Q: The target is biogenesis of lysosome-related organelles complex 1 subunit 1, from Zymoseptoria: MGNPAAIARAERCMVRYDHAYDAVVDMRILVDQDHQVLNTTSQAWAAELGLLETAIEVFRSSDDGIRSTTRDSLIALATRFNQLENTMAVLNNRWEIRVALLEGLEAELDVATVRMEYFMNLAGGDDGGNDDAQFDPDLQDEE

The starting design is a 69-residue minibinder: KKKKSFLKAIKLLLNRIEDRYEELAAQISDSDDDDDDDDEDDRELAKLYFRLFTSVTKWLNIFRKFYSR

Predicted starting complex, target first:
Amino acid sequence: MGNPAAIARAERCMVRYDHAYDAVVDMRILVDQDHQVLNTTSQAWAAELGLLETAIEVFRSSDDGIRSTTRDSLIALATRFNQLENTMAVLNNRWEIRVALLEGLEAELDVATVRMEYFMNLAGGDDGGNDDAQFDPDLQDEE
Amino acid sequence: KKKKSFLKAIKLLLNRIEDRYEELAAQISDSDDDDDDDDEDDRELAKLYFRLFTSVTKWLNIFRKFYSR
Repeated sequence: MGNPAAIARAERCMVRYDHAYDAVVDMRILVDQDHQVLNTTSQAWAAELGLLETAIEVFRSSDDGIRSTTRDSLIALATRFNQLENTMAVLNNRWEIRVALLEGLEAELDVATVRMEYFMNLAGGDDGGNDDAQFDPDLQDEE
Repeated sequence: KKKKSFLKAIKLLLNRIEDRYEELAAQISDSDDDDDDDDEDDRELAKLYFRLFTSVTKWLNIFRKFYSR
């Protein structure tokens, strides 16, 4: 291995790979966290919707003596449901954004992986008399 | 399995909300009593049902995408 330029290039590709790998891992954690919270929150949303429907029926069947009380209960549940929907909307939007970011990061990692493997093989195979130094751009974007 | 059952339950709830809205809308259209506080409650309930129908329709579409990924 007396080719310091090839070794240095392979080392830069390893650094880029490590960076891209860490970025994917970090984003996967965030996407998984949002997915788990969304799944839990959507089930809470369905349960609260059922409670709200029940509160509407209780209010509609109330006589005048208790209607003010059942109206207040209905208003409280409707308010809580609106707050939950706002939370779900924020979470869903963030999850969608993070999924799109992850797809881009995964594409970057794929490129970094192929480049690292190519230049590591080039640096390691240099003393074997291998004349396969030409790049194959069909597999990877050189720029 | 679990997500298919969830979506089905939400669809059934949506249908029930729509039915209740149509019942209430018919009651409101037949009312001409200005002094009846029940008419104001019925109008507020109709608004709530419409909001629920819109919300459930939106989230049902979102959940279909969410669980297909």

How does it sit?

A: Two binder helices lie along the helical target. Binder I10, L13, V56 and W59 cover a hydrophobic stretch around target W45, L49 and M88, while binder R16, R20 and D41 form salt bridges. All structures and outcomes here are computed, not measured, and remain unverified.

Q: Binder F63 rests against target S42, W45 and M88. Estimate whether F63L improves, impairs or maintains binding.

A: It is predicted to improve binding, and becomes the baseline. Leucine keeps only target S42, so the contacts don't explain the gain; a smaller side chain may fit more easily.

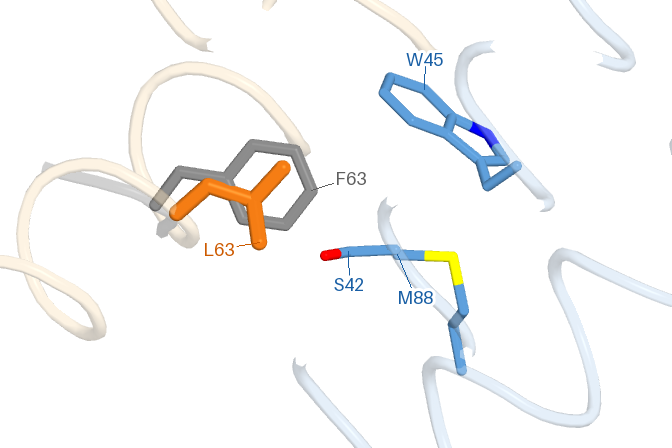
F63L beside target S42, W45 and M88, with the old side chain gray, the new one orange and target residues blue. Only one of the repeated predictions is pictured each time, with dashes for its possible hydrogen bonds; a bond that most other predictions lack is treated as absent in the text.

Q: Binder Q27 grazes target R60, binder L45 meets target F59 and R60, and binder Y49 contacts target I56 and E57. Do Q27N, L45E and Y49W push predicted affinity up or down?

A: Far down, and no reliable pose emerges. A charge beside target F59 could be costly, though no substitution is isolated.

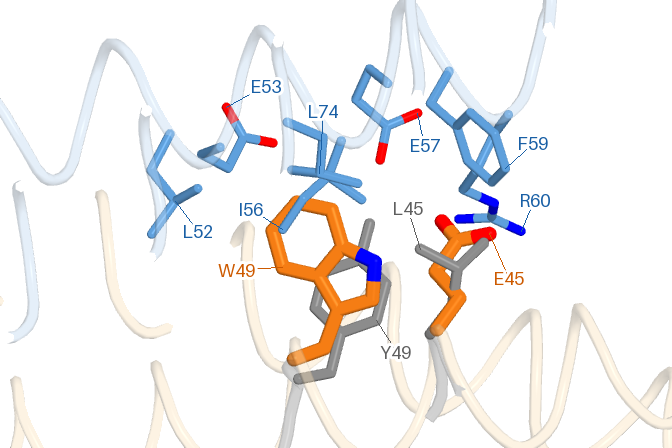
L45E and Y49W laid onto the earlier pose, with target L52, E53, I56, E57, F59, R60 and L74.

Q: Binder K3 has no steady partner, while L45 touches target F59 and R60. Binder L52 meets target L52 and F81, and binder W59 spans target W45, M88, A89 and N92. What is the net effect of K3D, L45M, L52V and W59T?

A: A large loss in predicted binding. Methionine shifts toward target R71 and L74, and valine adds target A78. Threonine no longer reaches target A89 or N92, making the missing tryptophan a plausible cause.

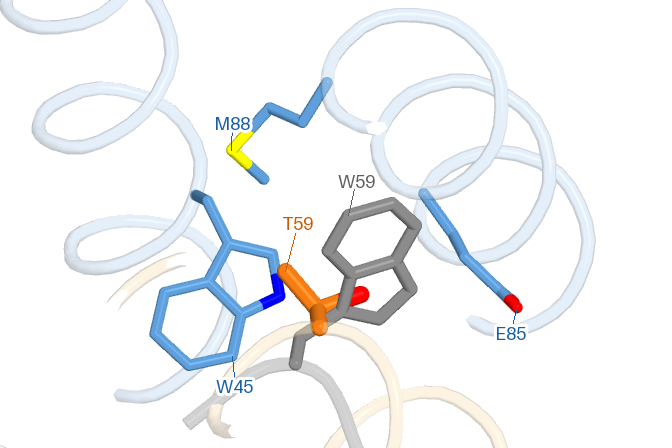
W59T with target W45, E85 and M88, the old binder laid onto the new pose.

Q: Does W59E alone, replacing that same tryptophan, disrupt association?

A: Yes, modelled association is severely disrupted. Glutamate keeps target W45 and M88 but loses A89 and N92. It probably suffers both from covering less surface and from repulsion by nearby target E85.

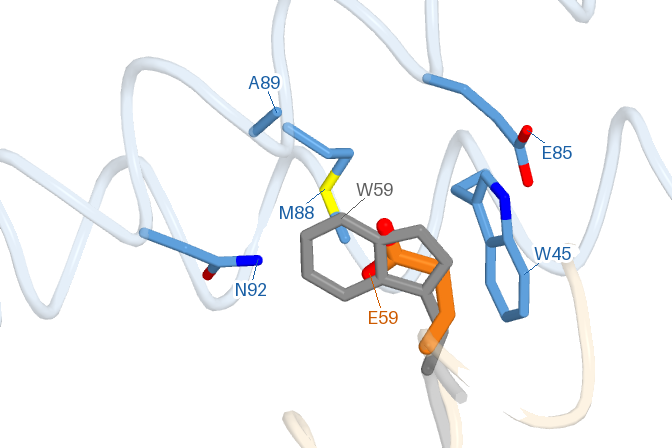
W59E among target W45, E85, M88, A89 and N92.

Q: Binder I10 touches target W45, binder I17 grazes target L49 and E53, and binder L45 meets target F59 and R60. Rate I10L, I17F and L45I together.

A: Beneficial, by prediction; all three join the baseline. Leucine keeps target W45, phenylalanine settles against target L49 and E53, and isoleucine adds target I56. Fuller packing may explain the shared gain, along with a new salt bridge from binder R20 to target E53.

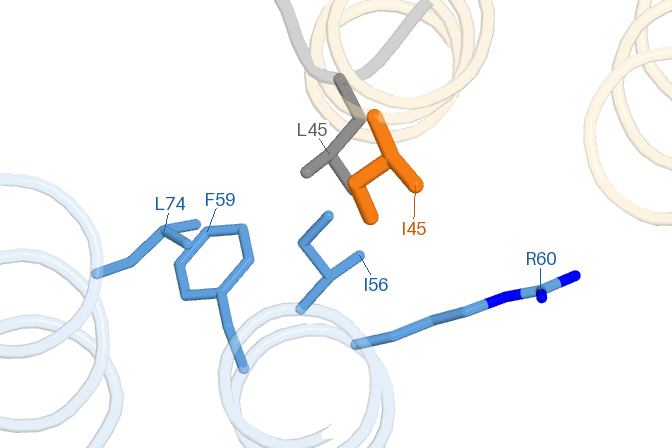
L45I with target I56, F59, R60 and L74.

Q: Binder Q27 only brushes target R60. Does Q27E make the binder less effective?

A: No, it is expected to bind about equally well, so the baseline stays. Glutamate forms a salt bridge with target R60, perhaps too exposed to water to add much.

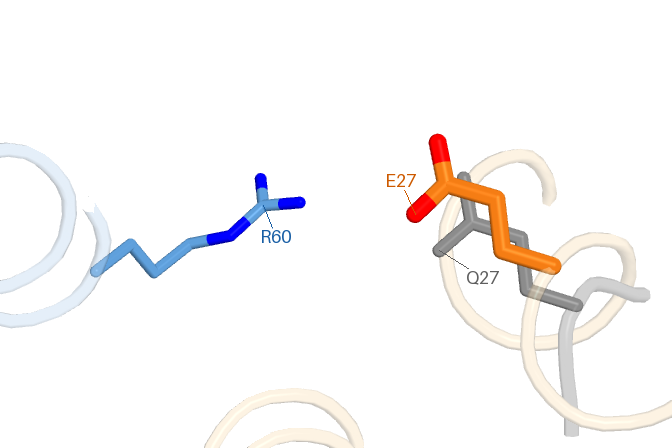
Q27E beside target R60.

Q: Binder R20 pairs with target E53 and E57, and binder D30 has no steady partner. Binder Y49 contacts target I56 and E57, and binder F66 lies against target H35, L38 and W95. Do R20G, D30A, Y49E and F66H improve, impair or maintain binding?

A: They greatly impair predicted binding. Glycine loses both salt bridges, although glutamate pairs with target R60 and histidine hydrogen-bonds to target N92. Replacing an aromatic ring with a charge beside target I56 may contribute.

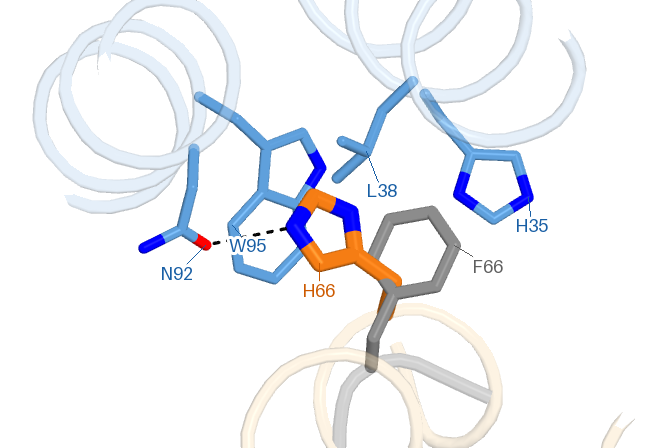
F66H with target H35, L38, N92 and W95.

Q: Binder R20 and F66 have those same partners, and binder L52 meets target L52 and F81. Do R20G, L52V and F66M move affinity up or down?

A: Neither direction, the prediction suggests, and none is kept. Methionine retains phenylalanine's partners, valine makes only glancing contact, and glycine again loses the salt bridges. Those bridges therefore seem dispensable, and R20G alone is unlikely to explain the previous loss.

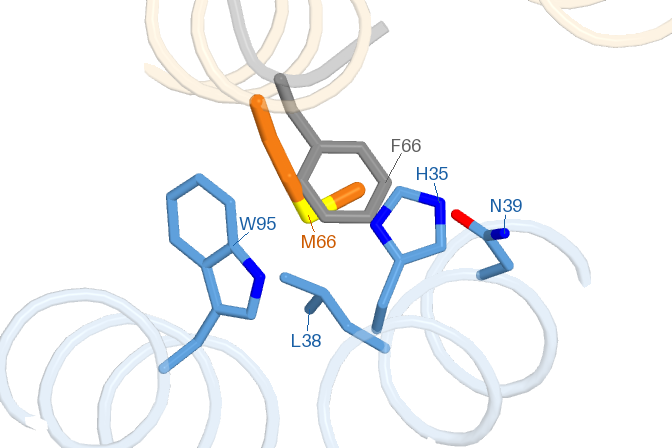
F66M with target H35, L38, N39 and W95.

Q: Binder L10 and W59 both touch target W45, binder Y49 sits on target I56, and binder L52 on target F81. What is the net effect of L10F, Y49W, L52V and W59Y?

A: A large loss in computed binding, with no dependable pose to explain it. Replacing binder W59 is one suspect; crowding by the larger rings at binder positions 10 and 49 is another.

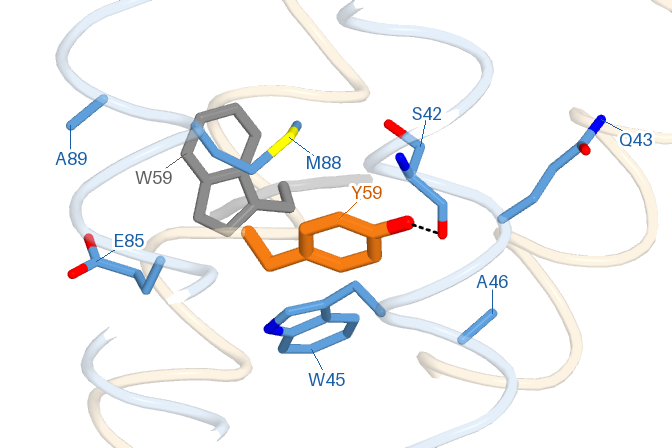
W59Y with target S42, Q43, W45, A46, E85, M88 and A89.

Q: Binder L63 touches just target S42. Does L63G disrupt association?

A: Yes, heavily, in the prediction. Glycine makes no steady contact, and its flexibility may also loosen the helix. Since leucine also outperforms phenylalanine, the position appears to prefer a medium-sized side chain.

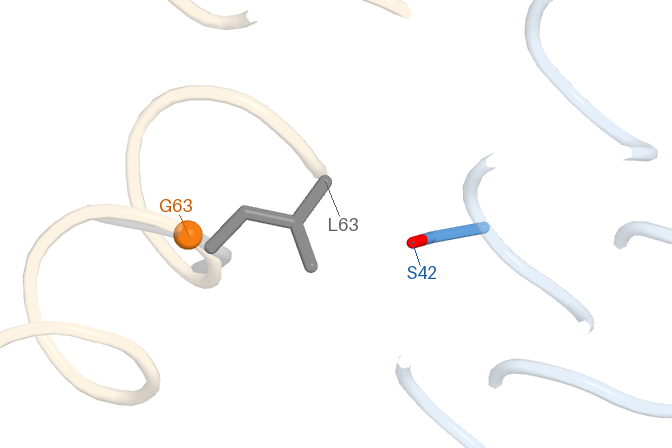
L63G beside target S42.

Q: Binder L24 leans on target R60. How would you rate L24V?

A: Neutral for predicted binding, so leucine stays. Valine still reaches target R60, which probably explains why little changes.

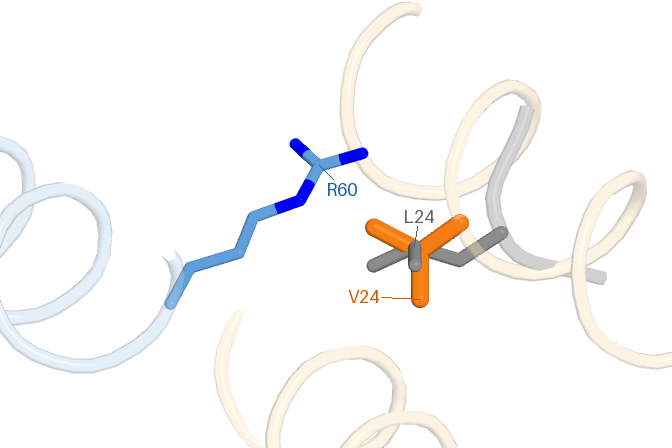
L24V beside target R60.

Q: Binder I45 sits against target I56, F59 and R60. Binder Y49 touches target I56 and E57, and binder Y67 hydrogen-bonds to target N39. Do I45K, Y49R and Y67W render the binder less effective?

A: Yes, far less effective as modelled, and its placement becomes uncertain. Two new positive charges may suit neither the hydrophobic patch nor neighbouring target R60.

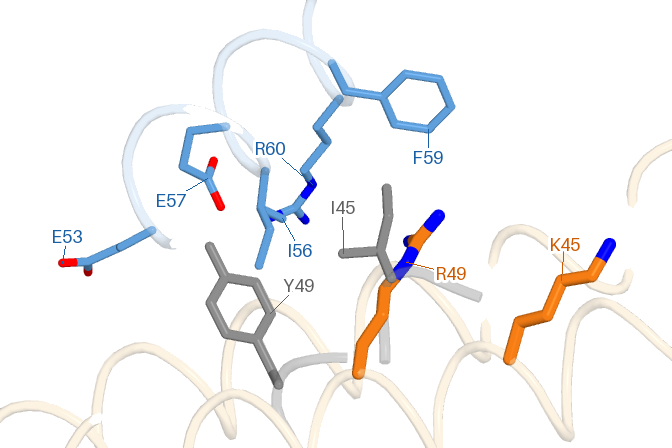
I45K and Y49R laid onto the earlier pose, with target E53, I56, E57, F59 and R60.

Q: Back at binder L24, against target R60, estimate whether L24Y improves, impairs or maintains binding.

A: It likely maintains predicted binding, leaving the baseline unchanged. Tyrosine hydrogen-bonds to target E57 and R60, but binder R16 and R20 lose some packing, possibly cancelling the benefit.

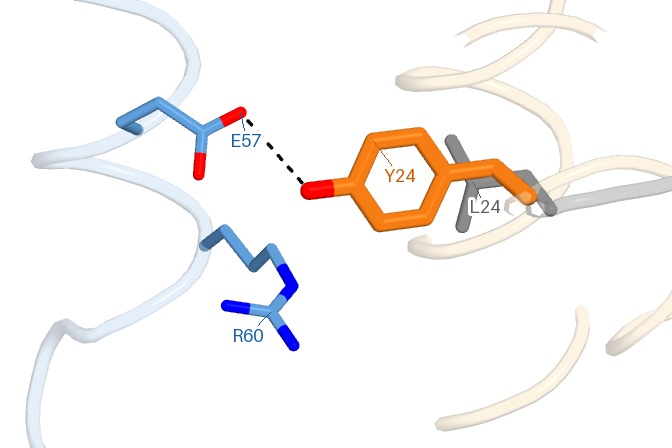
L24Y with target E57 and R60.

Q: Binder F17 meets target L49 and E53, and binder L48 meets target I56 and L74. Binder W59 covers the patch around target M88, and binder L63 touches target S42. Do F17R, L48F, W59Q and L63Y push affinity up or down?

A: Predicted affinity falls steeply, and there is no trustworthy pose. Two aromatic residues turn polar and two leucines give way to bulkier rings; any of these could spoil the fit.

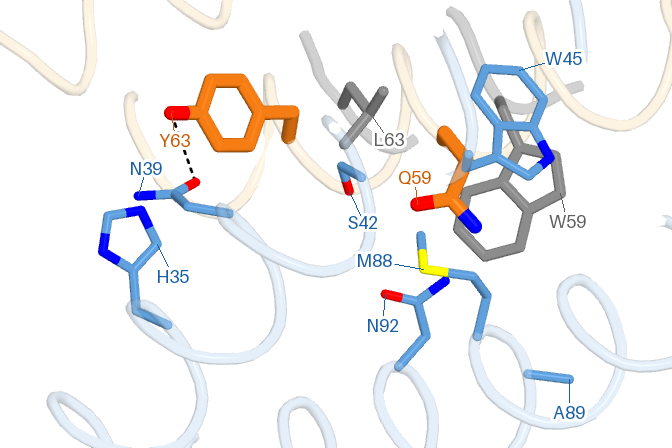
W59Q and L63Y with target H35, N39, S42, W45, M88, A89 and N92.

Q: Binder L13 touches target L49, and binder V56 touches target W45 and L49. Binder F66 meets target H35, L38 and W95, while binder R69 lies on target W95 and pairs with target E103. What is the net effect of L13T, V56I, F66H and R69Y?

A: A net gain in predicted binding, making this variant the baseline. Threonine loses its contact and isoleucine keeps valine's partners. Histidine hydrogen-bonds to target H35 and N92 while retaining L38 and W95, and tyrosine covers target W95 and V99. Rings with polar groups may suit this mixed surface, though the four substitutions share the credit and F66H also appears in an earlier, much poorer variant.

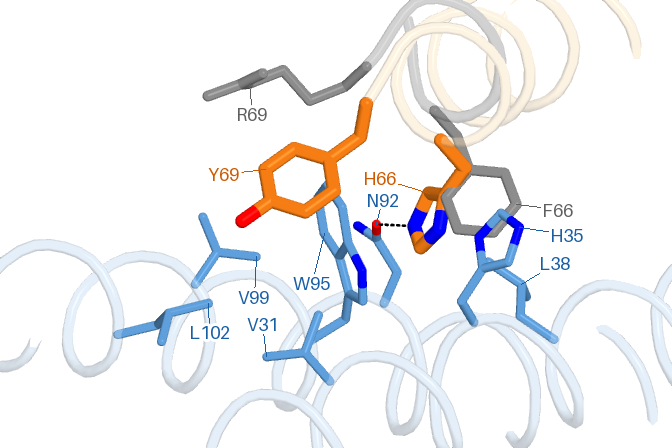
F66H and R69Y with target V31, H35, L38, N92, W95, V99 and L102.

Q: Binder D30 and T57 lack steady partners, binder I45 meets target I56, F59 and R60, and binder Y67 now skims target H35, N39 and S42. Do D30A, I45L, T57K and Y67A disrupt association?

A: No, modelled association is essentially unaffected, and the baseline stands. Leucine keeps isoleucine's partners, while the other three make no steady contact, suggesting that those positions contribute little.

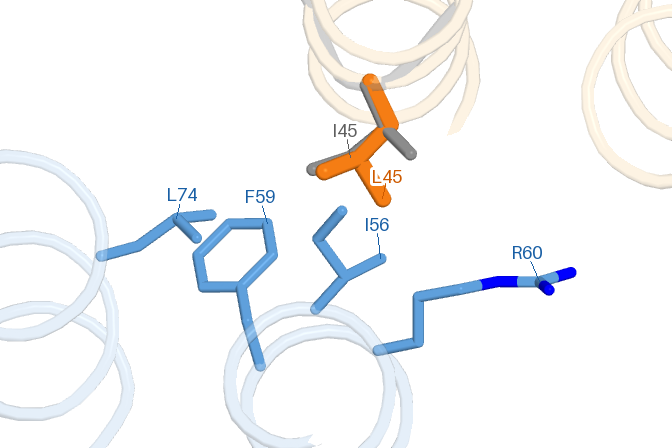
I45L with target I56, F59, R60 and L74.

Q: Binder L10 and I56 both touch target W45, binder L48 meets target I56 and L74, and binder I62 rests on target N92. Rate L10F, L48K, I56W and I62R.

A: Very harmful, by prediction, with no convincing pose. Lysine in a hydrophobic patch and crowding around target W45 are both plausible causes.

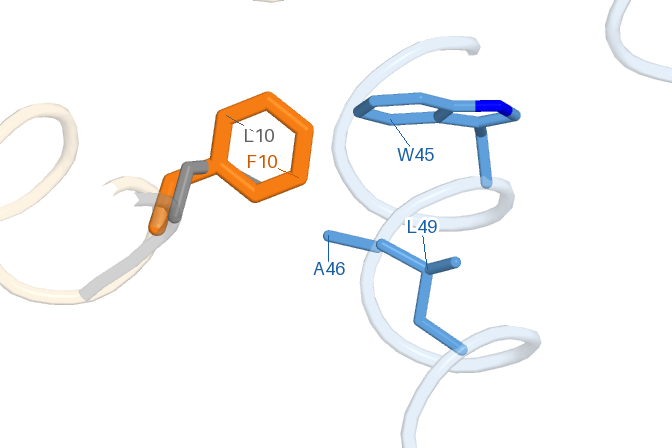
L10F laid onto the earlier pose, with target W45, A46 and L49.

Q: Which design comes out best overall?

A: The one carrying I10L, L13T, I17F, L45I, V56I, F63L, F66H and R69Y, which is predicted to bind far better than the start: KKKKSFLKALKLTLNRFEDRYEELAAQISDSDDDDDDDDEDDREIAKLYFRLFTSITKWLNILRKHYSY

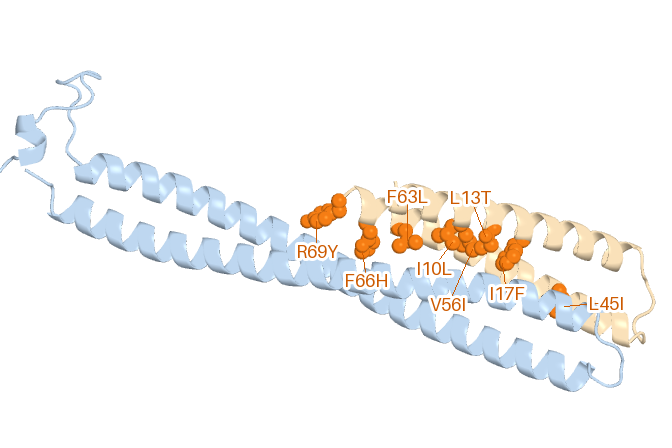
The final complex, with the target pale blue, the binder pale orange and side chains that differ from the start as orange spheres.

Q: What does this target want from a binder?

A: The predictions favor a hydrophobic face built around binder W59, which spans target W45, M88, A89 and N92. Every variant replacing it fares far worse. Single substitutions also support leucine at binder position 63, over both phenylalanine and glycine.

Grouped substitutions suggest, less firmly, medium aliphatic side chains at binder positions 10, 45, 48 and 56, phenylalanine at 17 and tyrosine at 49. Binder H66 and Y69 appear to suit the area around target W95. Extra polar contacts from binder positions 24 and 27 to target R60 bring no clear predicted gain.

The predictions argue against glutamate at binder position 59 and, more tentatively, against charges at 45, 48 and 49 or bulkier rings at 10, 49 and 56.